Scientist: The target is a cyclophilin TM1367-like domain-containing protein from a Thermoprotei archaeon: MLLSEKLKVIEVYKGAPEAIRKIIFSNPKYRVEIEIPEEIFDRIGGEEKIAPGHELLFQISSEKIDPKDWDLYAWGLPYIIKEKEEGKKILISMGGLQCIITSSEKIDLKLMEKIYLMIKVL

The starting binder is a nanobody: QVQLVESGGGLVQAGDSLRLACAASGITIRNYDMGWFRQAPGKEREYIARIAAFGGRTYYADSVKGRYTISRDNAKNTAYLQMNSLKPEDTANYYCAANPVFLIKRDGDEEEYWGQGTQVTVSS

Backbone model:
Amino acid sequence: MLLSEKLKVIEVYKGAPEAIRKIIFSNPKYRVEIEIPEEIFDRIGGEEKIAPGHELLFQISSEKIDPKDWDLYAWGLPYIIKEKEEGKKILISMGGLQCIITSSEKIDLKLMEKIYLMIKVL
Amino acid sequence: QVQLVESGGGLVQAGDSLRLACAASGITIRNYDMGWFRQAPGKEREYIARIAAFGGRTYYADSVKGRYTISRDNAKNTAYLQMNSLKPEDTANYYCAANPVFLIKRDGDEEEYWGQGTQVTVSS
């Protein structure tokens, strides 16, 4: 288990190019911005279940986990890890869409090693 | 039901070009990485090209780099493989594959899908 957090949705907006939703969620340790196809966003509950103030579980694993307990499952590749004075920034590609994690905490992610991202809508 | 149907294969001479198409139904390829594999008789399947679901980033095996071009047309729900400067060594059954980037629980797991293949034979 590389990361397992409850995060609060801060913002949901339409991305460019069209048909992409961007979700920003955070807690005191992490800020995550994730791009999800609008079709997928709608199928996991859409704006009724994923809106500012709502909470979700966000998990990253190096190994496959049983998807039956999760609303969304994605494969990703970390392609940039930046070490900055204010913390770490990690860019993860999911078929060309991004997940950007900003954190003051250590995350044991390795560049170009496949990971699994999971979201459960609470 | 999901189907990937390859077309465009055939018998050609060395140096010729072919364009393969992979038409999908039952899924929308927008959310899928699309790929091409080939398999010659008695050999293991070789992953030769991939195009990302979003943004169009591509990958090619060294054996075909510079000669093959993968593309996708999401509006037509079709992926393509342009094969130029064909060699007898390119003779194989060519398969299209679709790999989901995002999976949802709703009705079970979405799966990796494969076509039945199209034969390409390159004579010297």

Where do they meet?

Colleague: Mostly at the binder's CDR3 loop. Numbering each chain sequentially, without an antibody scheme, binder Phe102 sits among target Pro37, Ile40, Leu72, Ala74, Met94 and Leu97. Binder Leu103 pairs backbones with target Tyr73, while binder Ile104 lies against a helix. From CDR2, Phe54 covers target Pro37 and Gly95 through Leu97. All structures and binding changes here are computed, with no measurement to confirm them.

Scientist: What happens to binding with the binder edits phenylalanine 102 to tyrosine, leucine 103 to methionine and glutamate 110 to leucine?

Colleague: Predicted binding stays about level, so the starting design remains the running best. Tyr102 adds a hydrogen bond to the target's Glu35 backbone. Met103 and Leu110 both meet target Tyr73, and Leu110's backbone bonds to target Lys64. The contacts don't explain why these additions bring no gain.

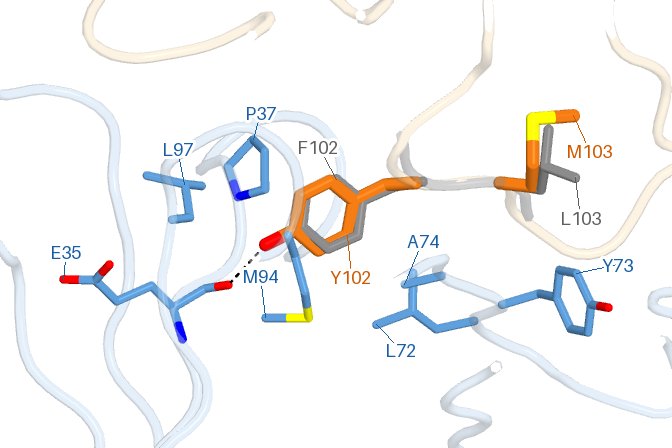
Phenylalanine 102 to tyrosine and leucine 103 to methionine, old side chains gray and new orange, with target residues including Glu35 and Tyr73 in blue. Here and below, any dashes link polar atoms that lie close in one sampled model; the text follows the consensus of the predictions, so the two can differ.

Scientist: Imagine the running best with only asparagine 99 to glutamate and leucine 103 to histidine. How does affinity compare?

Colleague: Predicted affinity is higher, and both edits carry forward. Asn99 has no steady partner, whereas Glu99 forms a salt bridge with target Lys114. His103 keeps the backbone bond and also rests against target Tyr73. Either addition could be responsible.

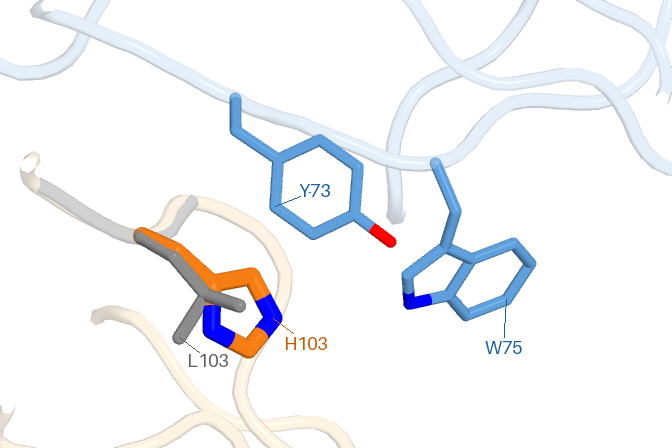
Leucine 103 to histidine, beside target Tyr73 and Trp75.

Scientist: Which direction does binding move with valine 101 to aspartate, isoleucine 104 to phenylalanine and lysine 105 to asparagine?

Colleague: Downward in the prediction, so the running best stands. In it, Val101 touches target Met94 and Gly95, Ile104 the helix, and Lys105 target Trp70 and Asp71. The variant can't be placed reliably, so a penalty for charge beside Met94 or bulk against the helix is conjecture.

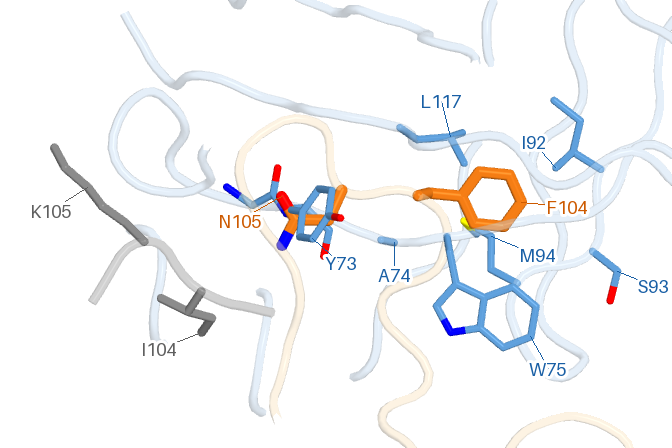
Isoleucine 104 to phenylalanine and lysine 105 to asparagine, overlaid on the earlier pose, with target residues including Tyr73, Trp75 and Met94.

Scientist: Do aspartate 33 to glutamate, isoleucine 104 to valine and aspartate 109 to glutamate sacrifice binding strength?

Colleague: No, modelled strength improves, and all three are kept. The smaller Val104 still covers the target helix at Ile40, Arg43 and Ile44. Glu33 in CDR1 grazes target Trp75, as aspartate does, and the longer Glu109 just reaches target Lys64, Pro67 and Tyr73. These small shifts offer no clear cause.

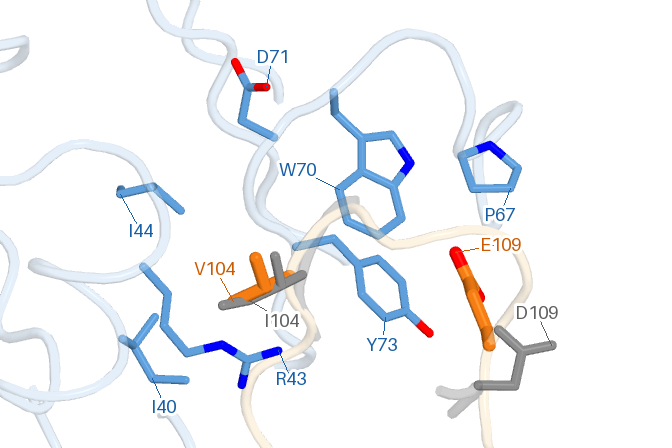
Isoleucine 104 to valine and aspartate 109 to glutamate, with target residues including Ile40, Arg43 and Tyr73.

Scientist: Would arginine 30 to threonine and alanine 52 to leucine help or hurt?

Colleague: Neither, really, by prediction, and neither is kept. In CDR1, Thr30 loses arginine's glancing contact with target Glu18. In CDR2, Leu52 sits more fully against target Gly95 than alanine does, without a net benefit for the pair.

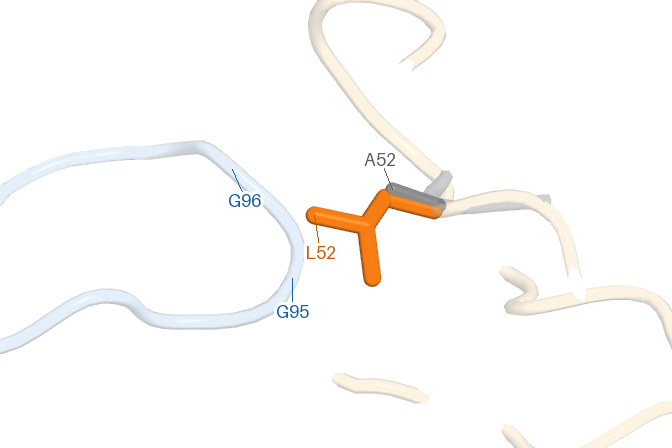
Alanine 52 to leucine, near target Gly95 and Gly96.

Scientist: What happens with glycine 55 to serine and glutamate 111 to leucine?

Colleague: Computed binding increases, giving a new running best. Ser55 gains a backbone hydrogen bond to target Gly95 as binder Ala53 loses one. Leu111 trades a salt bridge with target Lys64 for contact with target Tyr73, and binder His103 now reaches target Pro67. Nonpolar cover may suit that patch, though neither edit is isolated.

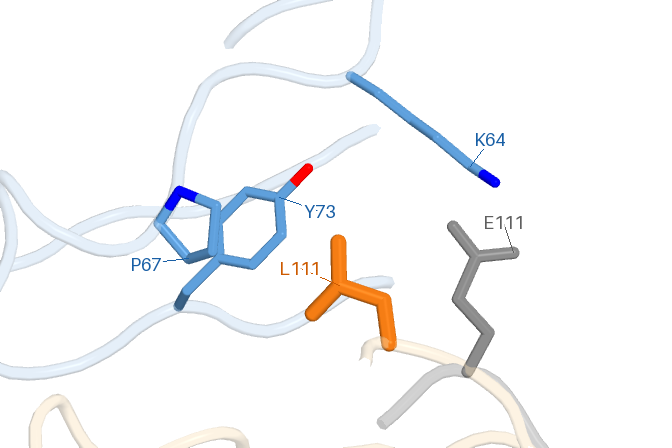
Glutamate 111 to leucine, with target Lys64, Pro67 and Tyr73.

Scientist: Picture a version differing only by valine 104 to threonine and lysine 105 to glutamate. How does its affinity compare?

Colleague: Expected affinity is roughly unchanged, so the running best stays. The more polar Thr104 loses target Ile44, and Glu105 loses a backbone bond to target Asp71 while bringing a like charge near it. Binder Arg106 gains contact with target Arg43, perhaps compensating.

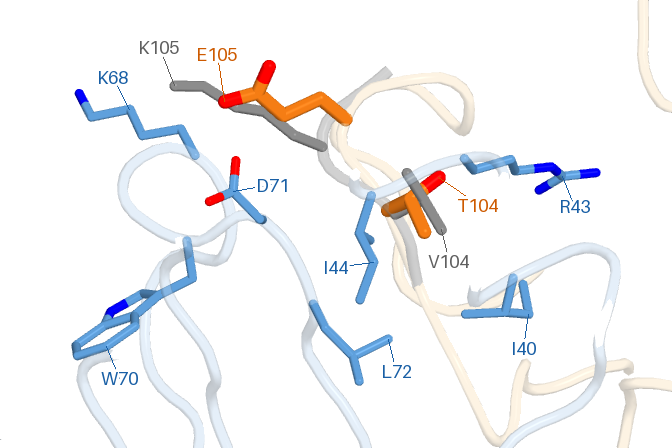
Valine 104 to threonine and lysine 105 to glutamate, with target residues including Arg43, Ile44 and Asp71.

Scientist: Which way does binding move with phenylalanine 102 to tyrosine and lysine 105 to glutamine?

Colleague: Upward, as modelled, and both carry forward. Tyr102 retains the ring's hydrophobic contacts and adds the bond to target Glu35's backbone. Gln105 exchanges the backbone bond with target Asp71 for contact with target Pro67, and binder Glu109 gains a salt bridge to target Arg43. The same tyrosine appears in the level first round, so it can't take sole credit.

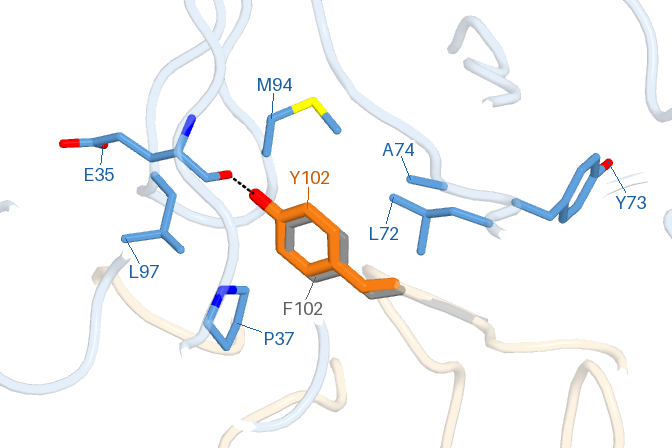
Phenylalanine 102 to tyrosine, among target residues including Glu35, Pro37, Leu72 and Met94.

Scientist: Do asparagine 31 to methionine, serine 55 to histidine and proline 100 to aspartate sacrifice strength?

Colleague: Yes, a great deal of predicted strength, so they're dropped. Met31 adds packing against target Pro37 and Ile40, and His55 bonds to target Gly96 instead of Gly95. Asp100 keeps the backbone bond to target Trp75, but binder Tyr102 loses target Ala74 and binder His103 loses target Pro67. Proline's rigidity may help hold CDR3 in shape.

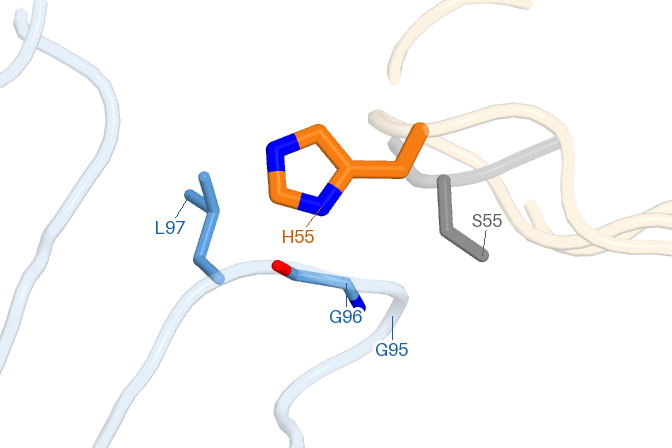
Serine 55 to histidine, beside target Gly95, Gly96 and Leu97.

Scientist: Would alanine 53 to glycine and proline 100 to threonine help or hurt?

Colleague: They're predicted to hurt badly and aren't kept. Gly53 still skims target Gly95 and Thr100 still bonds to target Trp75, yet binder Tyr102 again loses target Ala74. That fits a shaping role for proline, although glycine could also loosen CDR2.

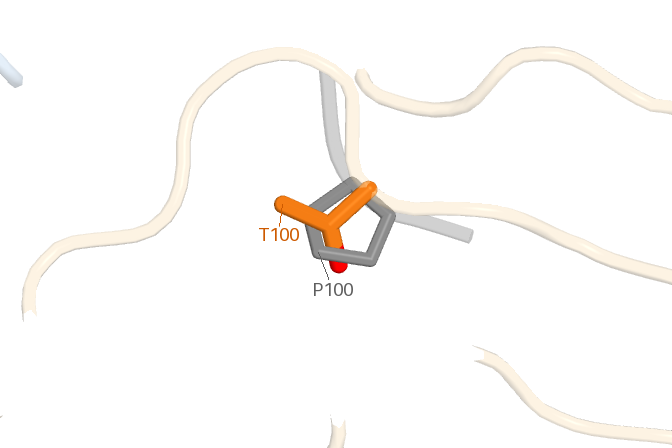
Proline 100 to threonine, with no target residue near enough to draw.

Scientist: What happens to binding with glutamate 33 to histidine and phenylalanine 54 to leucine?

Colleague: Computed binding decreases sharply, and the running best holds. There, Glu33 rests on target Trp75, while Phe54 spans target Pro37, Gly95, Gly96 and Leu97. Leucine may cover those glycines less well than a flat ring, but the variant has no dependable structure to check.

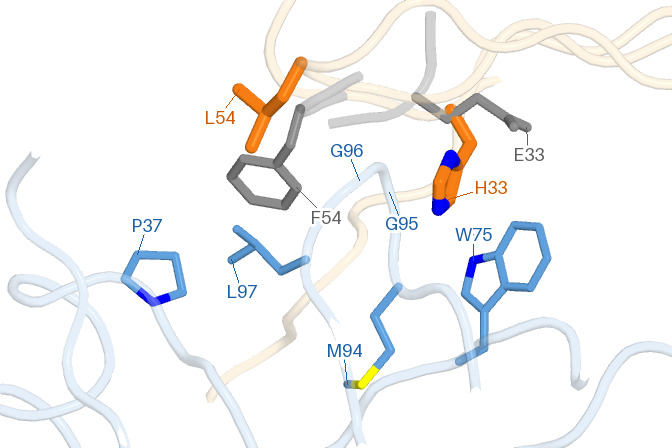
Phenylalanine 54 to leucine and glutamate 33 to histidine, with target residues including Pro37, Trp75 and Gly95.

Scientist: Suppose the only differences are glutamate 99 to threonine and valine 101 to leucine. How does affinity compare?

Colleague: Predicted affinity is far lower, so both are discarded. Glu99 contacts target Trp75 and makes a salt bridge to target Lys114 that threonine cannot. Val101 pairs backbones with target Trp75 and touches target Met94, where leucine might crowd. The new contacts are too uncertain to say.

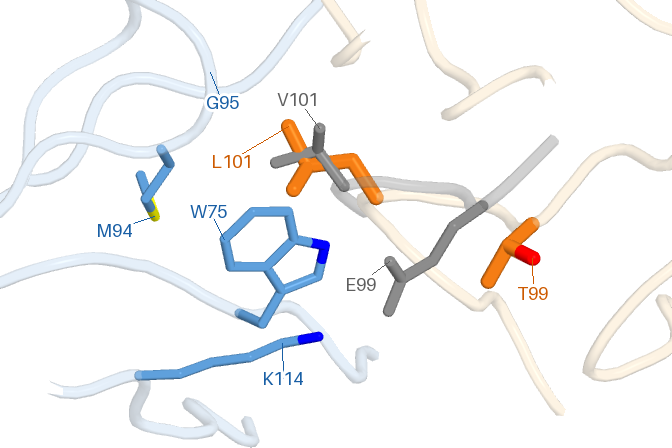
Valine 101 to leucine and glutamate 99 to threonine, with target Trp75, Met94, Gly95 and Lys114.

Scientist: Where does binding move with glutamate 109 to tyrosine and leucine 111 to arginine?

Colleague: Steeply downward in the prediction, leaving the running best unchanged. Tyr109 touches target Pro67 but forfeits the salt bridge to target Arg43. Arg111 gives up leucine's packing against target Pro67 and Tyr73, and binder His103 also leaves that proline. Lost charge pairing and lost cover could both matter.

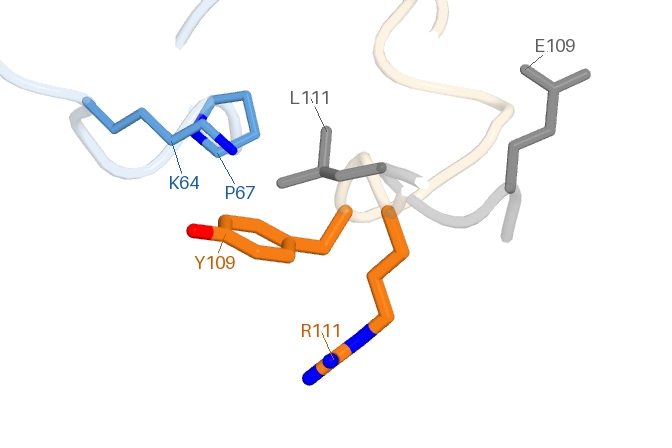
Glutamate 109 to tyrosine and leucine 111 to arginine, the old binder overlaid on the new pose, with target Lys64 and Pro67.

Scientist: Do valine 101 to tryptophan and histidine 103 to tyrosine cost binding strength?

Colleague: Yes, the expected loss is large, and neither is retained. Val101 and His103 make backbone bonds to the target strand at Trp75 and Tyr73, respectively. Larger side chains might disrupt that pairing, though the variant's placement is unresolved.

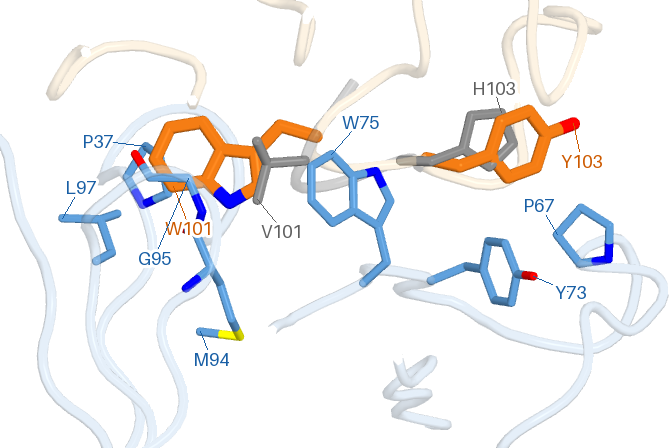
Valine 101 to tryptophan and histidine 103 to tyrosine, with target residues including Tyr73, Trp75 and Met94.

Scientist: Would arginine 106 to tyrosine and leucine 111 to phenylalanine help or hurt?

Colleague: They hurt modelled binding greatly and are left out. Tyr106 lies against target Arg43 and bonds to its backbone, where arginine only brushes it. Phe111 keeps leucine's partners, target Pro67 and Tyr73. Binder His103 again loses target Pro67, but the contacts hardly explain so large a drop.

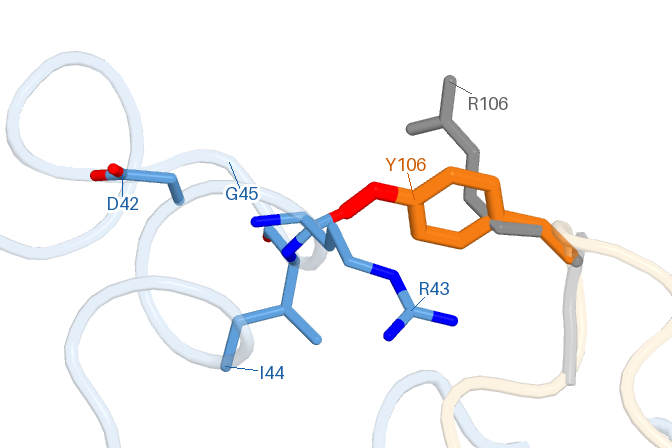
Arginine 106 to tyrosine, beside target Asp42, Arg43, Ile44 and Gly45.

Scientist: Which design is best overall?

Colleague: The one combining rounds two, four, six and eight, with a confidently modelled interface and far better predicted binding than the start: QVQLVESGGGLVQAGDSLRLACAASGITIRNYEMGWFRQAPGKEREYIARIAAFSGRTYYADSVKGRYTISRDNAKNTAYLQMNSLKPEDTANYYCAAEPVYHVQRDGEELEYWGQGTQVTVSS

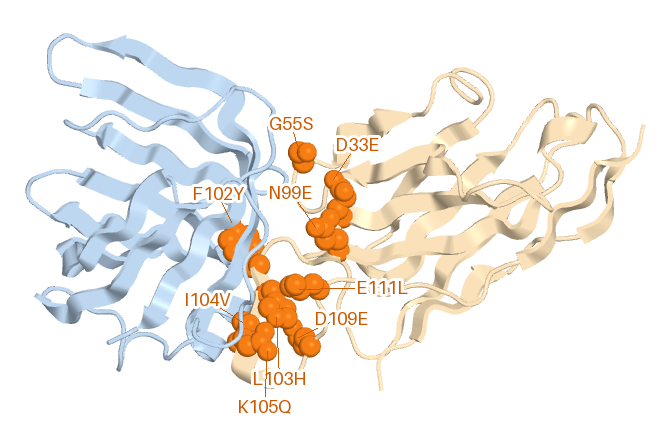
The whole final complex, target pale blue and binder pale orange, with side chains that differ from the start as orange spheres.

Scientist: What does this target want from a binder?

Colleague: The predictions favor an aromatic at binder position 102 in the hydrophobic pocket, with tyrosine also reaching target Glu35, and Phe54 over the target's Gly95 and Gly96. They favor rigid Pro100, compact Val101 and His103 along the target strand, a small side chain such as Val104 against the helix, and Leu111 over target Pro67 and Tyr73. Around that core, binder Ser55 bonds through its backbone to target Gly95, binder Glu99 pairs with target Lys114, and binder Asp107 and Glu109 pair with target Arg43.

They disfavor variants that replace the binder's Pro100 or Phe54, put charge or bulk at 101, remove the acids at 99 or 109, or pull His103 off target Pro67. Because the edits come in groups, each preference is an inference, and extra contacts alone don't ensure better predicted binding.